# Shaping a minibinder for a RelE/ParE family toxin

The target is a RelE/ParE family toxin from a type II toxin-antitoxin system of Methylobacterium. The sequence used here may be just one domain of the protein.

Target sequence: MRLRYTPEAADELERILNGISETSPSGGRRVLARIQAATDRLLDQPRSGPPTDLRPMRRTLARPYLIFYTLTEDEVVVVGIRHGARDPATMPDAPSDAP

The binder is a 69-residue miniprotein, which starts as: MKKINLEVALAILQLIYYYGGKENEAFLYMIKKLKSAYEEVKKNGTEEQIKEFQAFFDYVESEFGIKLQ

Here is the predicted structure of the unmutated complex.
């Protein structure tokens, strides 16, 4: 099983970390470590994140962030990262890889 | 001129490389963004900023086995 980030997910991660690191570099490092730990767990347990209403998307938690991913036979594809306090129902959350 | 946080950029490159290597779409995308930021710094940045980007790219080339310059 392999894992990869999409360009959009990488951009979202950069925006998140830049925002935190402006005032707290250690906070930025802690969030990155939580995200990496969550994606490592996805490689071990790819089906652990519950499905969303958006097919074929799943989500998992790296508190306070939600990691959105799709799962194929061979890959976990991270397609988005959002702060968990932002309810998907109140914001558009279609991933950039959905034409 | 927008600030580029090279520590954050490096951490993201390392994360993406860890999973997918240097041919991964997101890795290549991030490299392209950093090259564009470097061109802006060469035009509008200080000598210190230019040196910082040069050192960053030298490190990235060595660590990931890629050519940036």
């Amino acid at each position: 099983m392999r894992l990869r980030y999409t360009p959009e997910a990488a951009d979202e991660l950069e925006r998140i970390l830049n925002g935190i690191s402006e005032t707290s570099p250690s906070g930025g490092r802690r969030v990155l470590a939580r995200i990496q730990a969550a994606t490592d767990r996805l490689l071990d347990q790819p089906r652990s994140g519950p499905p969303t209403d958006l097919r074929p998307m799943r989500r998992t938690l790296a508190r306070p962030y939600l990691i959105f991913y799709t799962l194929t036979e061979d890959e976990v594809v991270v397609v988005g990262i959002r702060h968990g306090a932002r309810d998907p129902a109140t914001m558009p959350d279609a991933p950039s890889d959905a034409p | 001129m927008k600030k580029i946080n090279l520590e954050v950029a490096l951490a993201i490159l390392q994360l993406i490389y860890y999973y997918g290597g240097k041919e991964n779409e997101a890795f290549l995308y991030m490299i392209k963004k950093l090259k564009s930021a470097y061109e802006e710094v060469k035009k509008n940045g200080t000598e210190e900023q230019i040196k910082e980007f040069q050192a960053f790219f030298d490190y990235v080339e060595s660590e990931f086995g890629i050519k940036l310059q």

The site on the target combines a strand, Leu3 to Tyr5, with helical surfaces running from Pro7 to Glu22 and from Leu32 to Leu43. It mixes hydrophobic side chains with acidic ones such as Asp11, Glu14 and Asp40, and the binder faces it with its first two helices.

All structures and outcomes here are model predictions, and none comes from an experiment. Each variant is built on the current lead, the best design so far, and compared with it. Changes are always in the binder.

## 1. What does Y29H do?

It ranks about level with the starting design, which stays the lead. Tyr29, on the binder's second helix, rests against the target's Pro7 and Asp11 and hydrogen bonds to Asp11. Histidine does the same, so either polar ring appears to serve here.

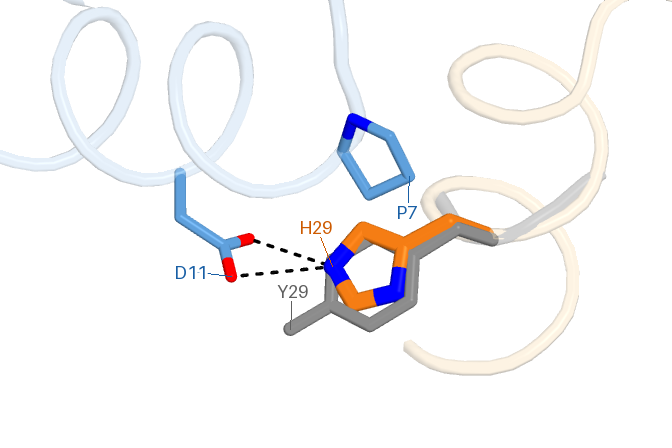
Y29H beside target Pro7 and Asp11, with the old side chain in gray, the new one in orange and the target's residues in blue. Here and below, any dashes link polar atoms that lie close in one sampled model; the text counts only contacts that most of the models share.

## 2. How does L15N+Y19M+N24Q fare?

This variant is far inferior by the score. The binder's Tyr19 lies among target Leu3, Tyr5, Thr39 and Leu43, hydrogen bonding to Thr39, Asp40 and the backbone of Gln36 and Asp40. Methionine keeps only the Leu3 contact.

Binder Asn15 trades leucine's packing against target Tyr5 and Gln36 for a hydrogen bond to Tyr5 and contact with Leu32. Binder Gln24 reaches the target's Arg4 and Tyr5 backbone. Losing the tyrosine's network plausibly outweighs these gains, though the changes are not separated.

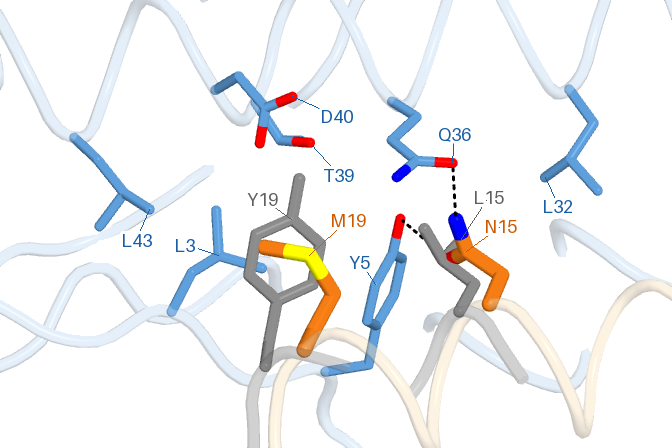
Y19M and L15N with target Leu3, Tyr5, Leu32, Gln36, Thr39, Asp40 and Leu43.

## 3. What happens with L15W?

The design ranks far lower. Leu15, on the binder's first helix, fits against target Tyr5 and Gln36, but with tryptophan there the binder can no longer be placed reliably. The double ring is probably too bulky for the space.

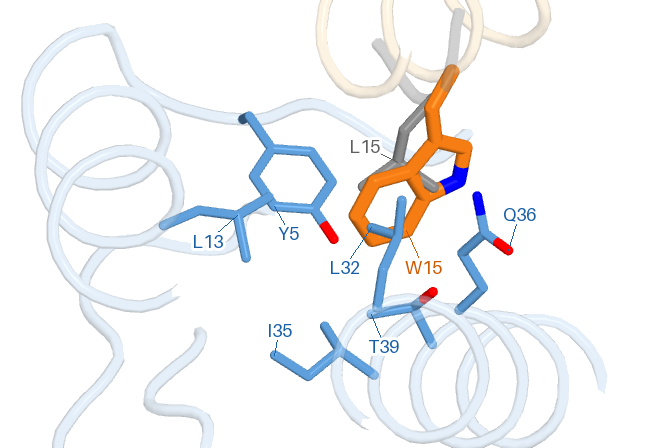
L15W among target Tyr5, Leu13, Leu32, Ile35, Gln36 and Thr39.

## 4. Where does A26G land?

It lands about even with the current lead. The binder's Ala26 touches target Tyr5 and Pro7, whereas glycine makes a backbone-to-backbone hydrogen bond with Tyr5. Nearby, binder Leu15 shifts from target Tyr5 to Leu32, binder Ile16 picks up that tyrosine, and binder Asn24 bonds to the target's Leu3 backbone. These adjustments may offset the missing methyl group.

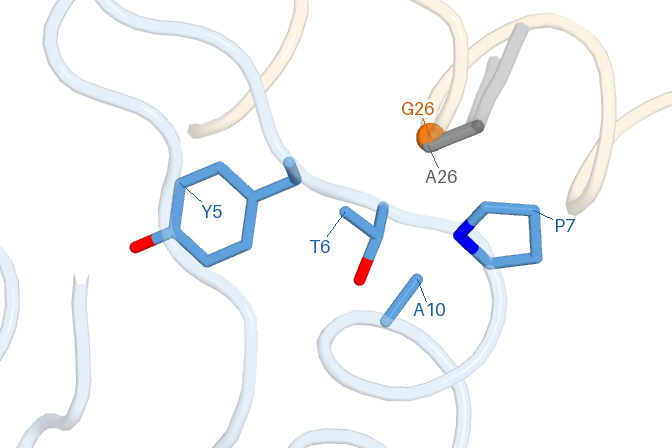
A26G next to target Tyr5, Thr6, Pro7 and Ala10.

## 5. What is the effect of A11K?

The ranking hardly moves, so the starting design still leads. Binder Ala11 only grazes target Leu32, while lysine's longer chain lies against it. A salt bridge also appears between binder Glu25 and target Arg4. Added contacts evidently do not guarantee a higher rank.

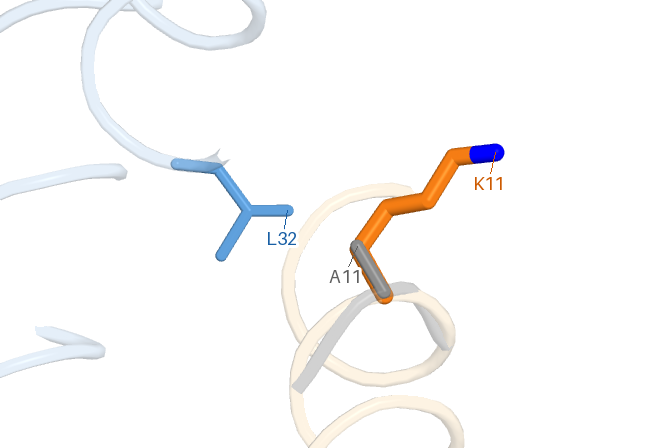
A11K beside target Leu32.

## 6. How does I4M+L15V+Y29H compare?

It is superior by the score and becomes the current lead, carrying all three changes forward. Binder Val15 keeps leucine's contact with target Tyr5 and touches Leu32 in place of Gln36. Binder Met4 brushes target Glu14, where isoleucine had no lasting contact. The binder's His29 preserves the tyrosine's interactions, and its Ala26 loses touch with target Pro7.

Y29H alone was neutral, which points to the other changes or to the combination. Compact, hydrophobic valine may fit more comfortably, but no variant isolates it.

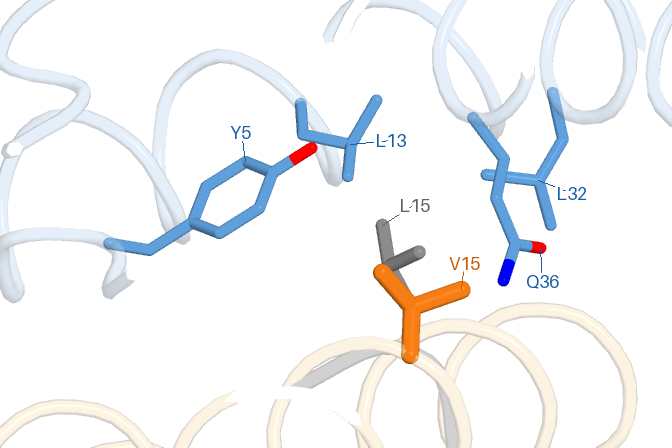
L15V with target Tyr5, Leu13, Leu32 and Gln36.

## 7. What does G20S do?

This variant ranks higher and takes over as the current lead. Gly20, on the binder's first helix, scarcely reaches target Leu3, whereas serine hydrogen bonds to that residue's backbone. A strand can leave backbone groups available for pairing, and a small hydroxyl side chain seems well suited to meeting one without crowding.

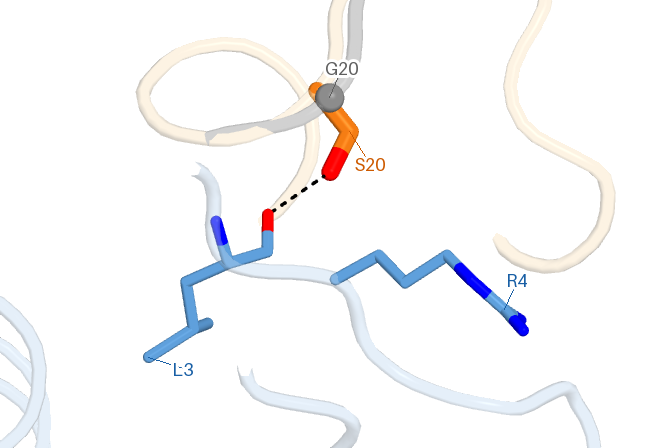
G20S beside target Leu3 and Arg4.

## 8. What happens with S62K?

The result is neither superior nor inferior by the score. Position 62 is on the binder's third helix, and neither residue there holds a contact with the target. A salt bridge from binder Lys2 to target Glu22 disappears, which suggests that it contributes little.

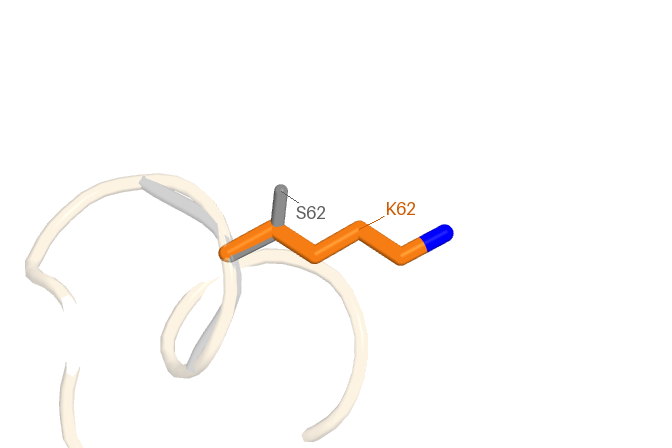
S62K, with no target residue near enough to draw.

## 9. How does A11E fare?

It roughly ties with the current lead and is not kept. Like lysine earlier, binder Glu11 lies against target Leu32, which alanine only skims. Binder Glu7 gains a salt bridge to target Arg29, while binder Lys2 loses its own. Since opposite charges fare alike at position 11, charge seems unimportant there.

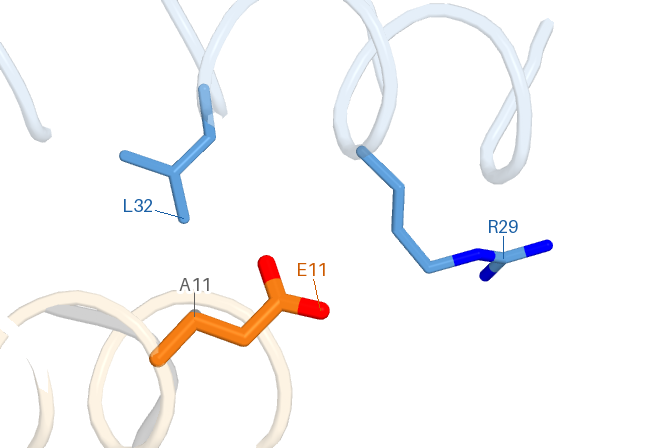
A11E with target Arg29 and Leu32.

## 10. What is the effect of A37S?

The rank is essentially unchanged, and the current lead stands. Neither alanine nor serine at this spot on the binder's second helix engages the target steadily, so the new hydroxyl presumably has nothing to add to the interface.

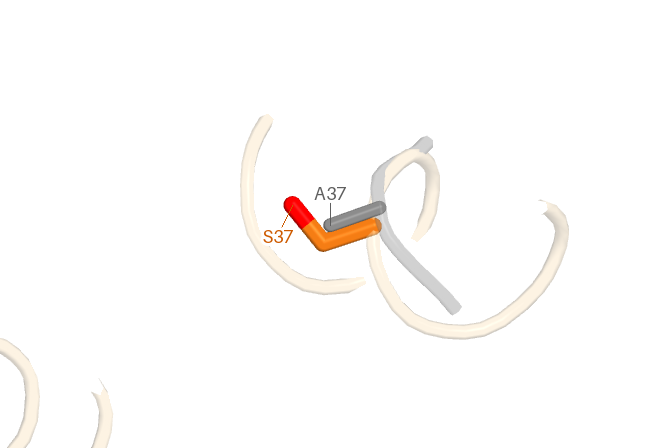
A37S, with no target residue within drawing range.

## 11. Where does V8N+N24I+A26F land?

It ranks far lower, and the model finds no dependable binding arrangement. In the current lead, binder Val8 sits against target Leu17, binder Ala26 against target Tyr5, and the binder's loop residue Asn24 grazes the target strand. Asparagine may spoil a hydrophobic contact, and phenylalanine may crowd a spot that accepts alanine or glycine. Their individual effects are unknown.

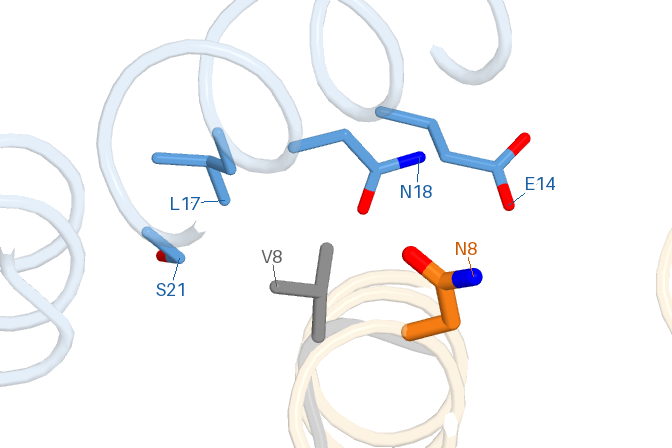
V8N, laid onto the earlier design's pose, with target Glu14, Leu17, Asn18 and Ser21.

## 12. What does I12N+S20Y+H29Y do?

By the score it is far inferior, and its position on the target is uncertain. Binder Ile12 normally nestles against target Leu13, Glu14 and Leu17, a largely greasy contact that asparagine would struggle to replace. Tyrosine at binder position 20 puts a large ring where serine bonds to the target strand. These are likelier causes than H29Y, since both rings served at position 29 before.

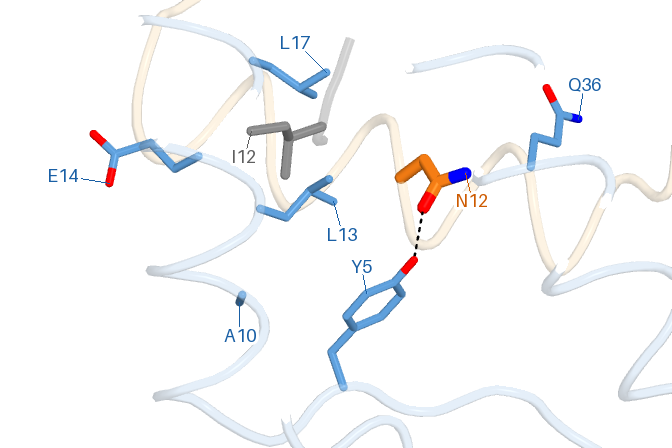
I12N among target Tyr5, Ala10, Leu13, Glu14, Leu17 and Gln36.

## 13. How does M4F+Y18S+Y19F compare?

This combination ranks far lower than the current lead. Binder Phe19 still touches target Leu3 and Leu43, but loses the tyrosine's hydrogen bonds and its packing against Tyr5, Gln36 and Thr39. Binder Ser18 gives up a glancing contact with target Gln36 and Asp40, and binder Phe4 brushes target Glu14 much as methionine does. The missing hydroxyl at position 19 is the likeliest cause, although it is not tested alone.

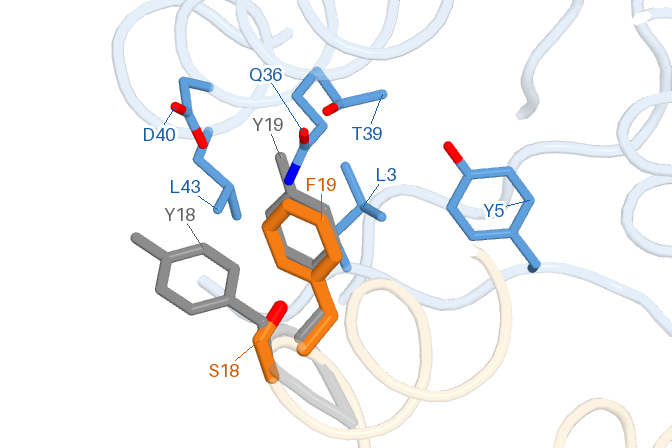
Y19F and Y18S with target Leu3, Tyr5, Gln36, Thr39, Asp40 and Leu43.

## 14. What happens with V8Y+A11F+K33N?

The variant is inferior by the score. Binder Tyr8 keeps valine's contact with target Leu17, extends to Ser21, Gly28 and Arg29, and bonds to the backbone of Pro25 and Arg29. Binder Phe11 settles against target Arg29 and Leu32.

Meanwhile, the salt bridges from binder Lys33 to target Asp11 and Glu14 give way to asparagine's hydrogen bond with Asp11. The lost charge pairing may cost more than the rings return, or the rings themselves may fit poorly.

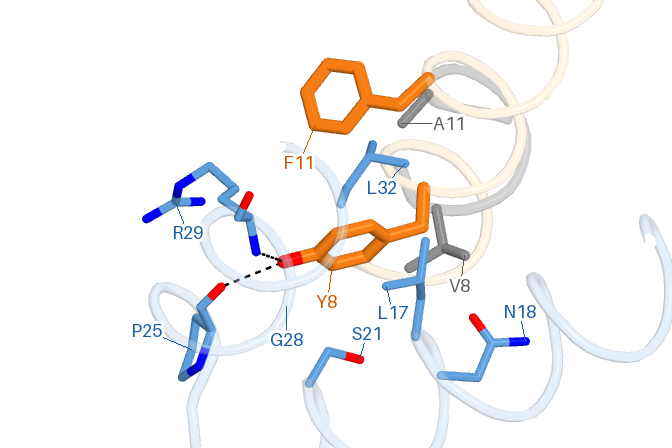
V8Y and A11F with target Leu17, Asn18, Ser21, Pro25, Gly28, Arg29 and Leu32.

## 15. How does V8P+Y18L+K33E fare?

It ranks far lower. Binder Glu33 loses lysine's salt bridges and brings a negative charge near target Asp11 and Glu14, which probably repel it. Binder Pro8 still meets target Leu17, but proline can distort a helix, and the binder's Val15 and Tyr19 both slip off target Tyr5. Binder Leu18 stays marginal, skimming target Gln36. Repulsion and distortion could both contribute.

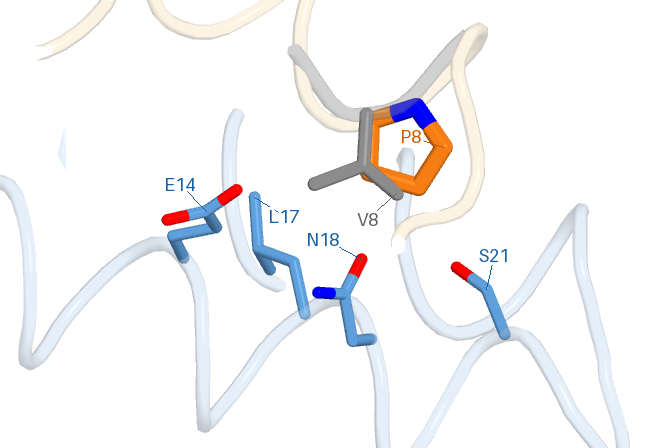
V8P beside target Glu14, Leu17, Asn18 and Ser21.

## 16. What is the effect of Y19K?

This change alone makes the design far inferior by the score. Binder Lys19 touches target Leu3 and forms a salt bridge with Asp40, but gives up the tyrosine's other packing and its hydrogen bond network. A matching charge apparently cannot replace a ring that fills the space and holds a hydroxyl among polar partners.

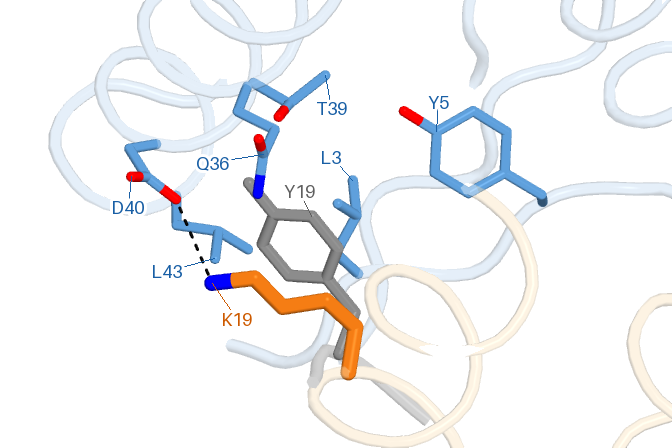
Y19K among target Leu3, Tyr5, Gln36, Thr39, Asp40 and Leu43.

## 17. Where does M4I+S20G+H29Y land?

It ranks lower, leaving the current lead in place. Binder Gly20 loses serine's hydrogen bond to the target's Leu3 backbone, and binder Ile4 loses methionine's faint touch on target Glu14. Binder Tyr29 makes the same contacts as histidine. The drop agrees with the earlier gain from G20S alone, though position 4 may also play a part.

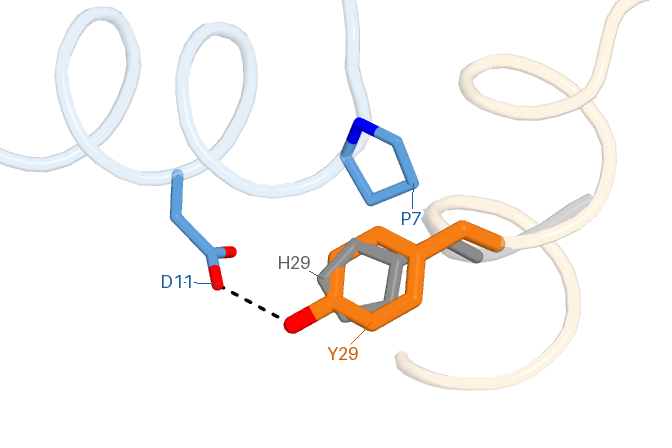
H29Y beside target Pro7 and Asp11.

## What does this target want from a binder?

The best design overall is variant 7, which carries I4M+L15V+G20S+Y29H. It ranks far higher than the start, and its interface is predicted with confidence.

Final sequence: MKKMNLEVALAILQVIYYYSGKENEAFLHMIKKLKSAYEEVKKNGTEEQIKEFQAFFDYVESEFGIKLQ

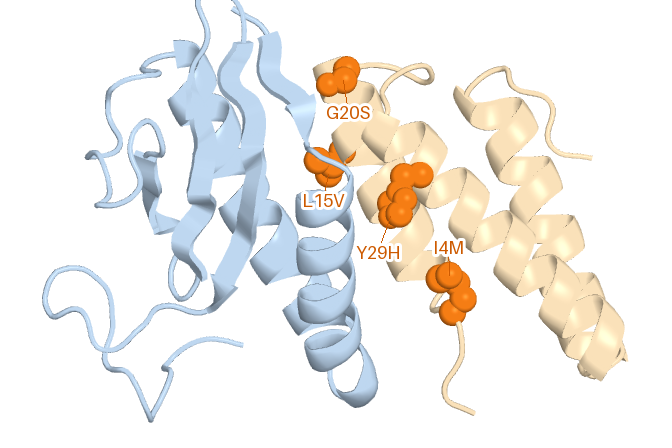
The final complex, with the target in pale blue, the binder in pale orange and the side chains that differ from the start as orange spheres.

The predictions most clearly favor tyrosine at binder position 19, with its ring among target Leu3, Tyr5 and Leu43 and hydrogen bonds around Thr39 and Asp40. Beside it, they favor serine at position 20 to meet the target strand's backbone. The rest of the first helix offers modest hydrophobic side chains: binder Val8 and Ile12 against target Leu17, and binder Val15 against target Tyr5 and Leu32. Support for those three comes mostly from combined changes.

On the binder's second helix, the predictions favor a small residue at 26, histidine or tyrosine at 29 and, again judging from combined changes, lysine at 33 facing target Asp11 and Glu14. Binder positions 11, 37 and 62 are indifferent to the single changes tried.

The clearest things to avoid are replacing binder Tyr19 and putting a bulky ring at position 15. More tentatively, the predictions disfavor large rings at 20 or 26, asparagine at 8 or 12, proline in the first helix, and removing or reversing the charge at 33.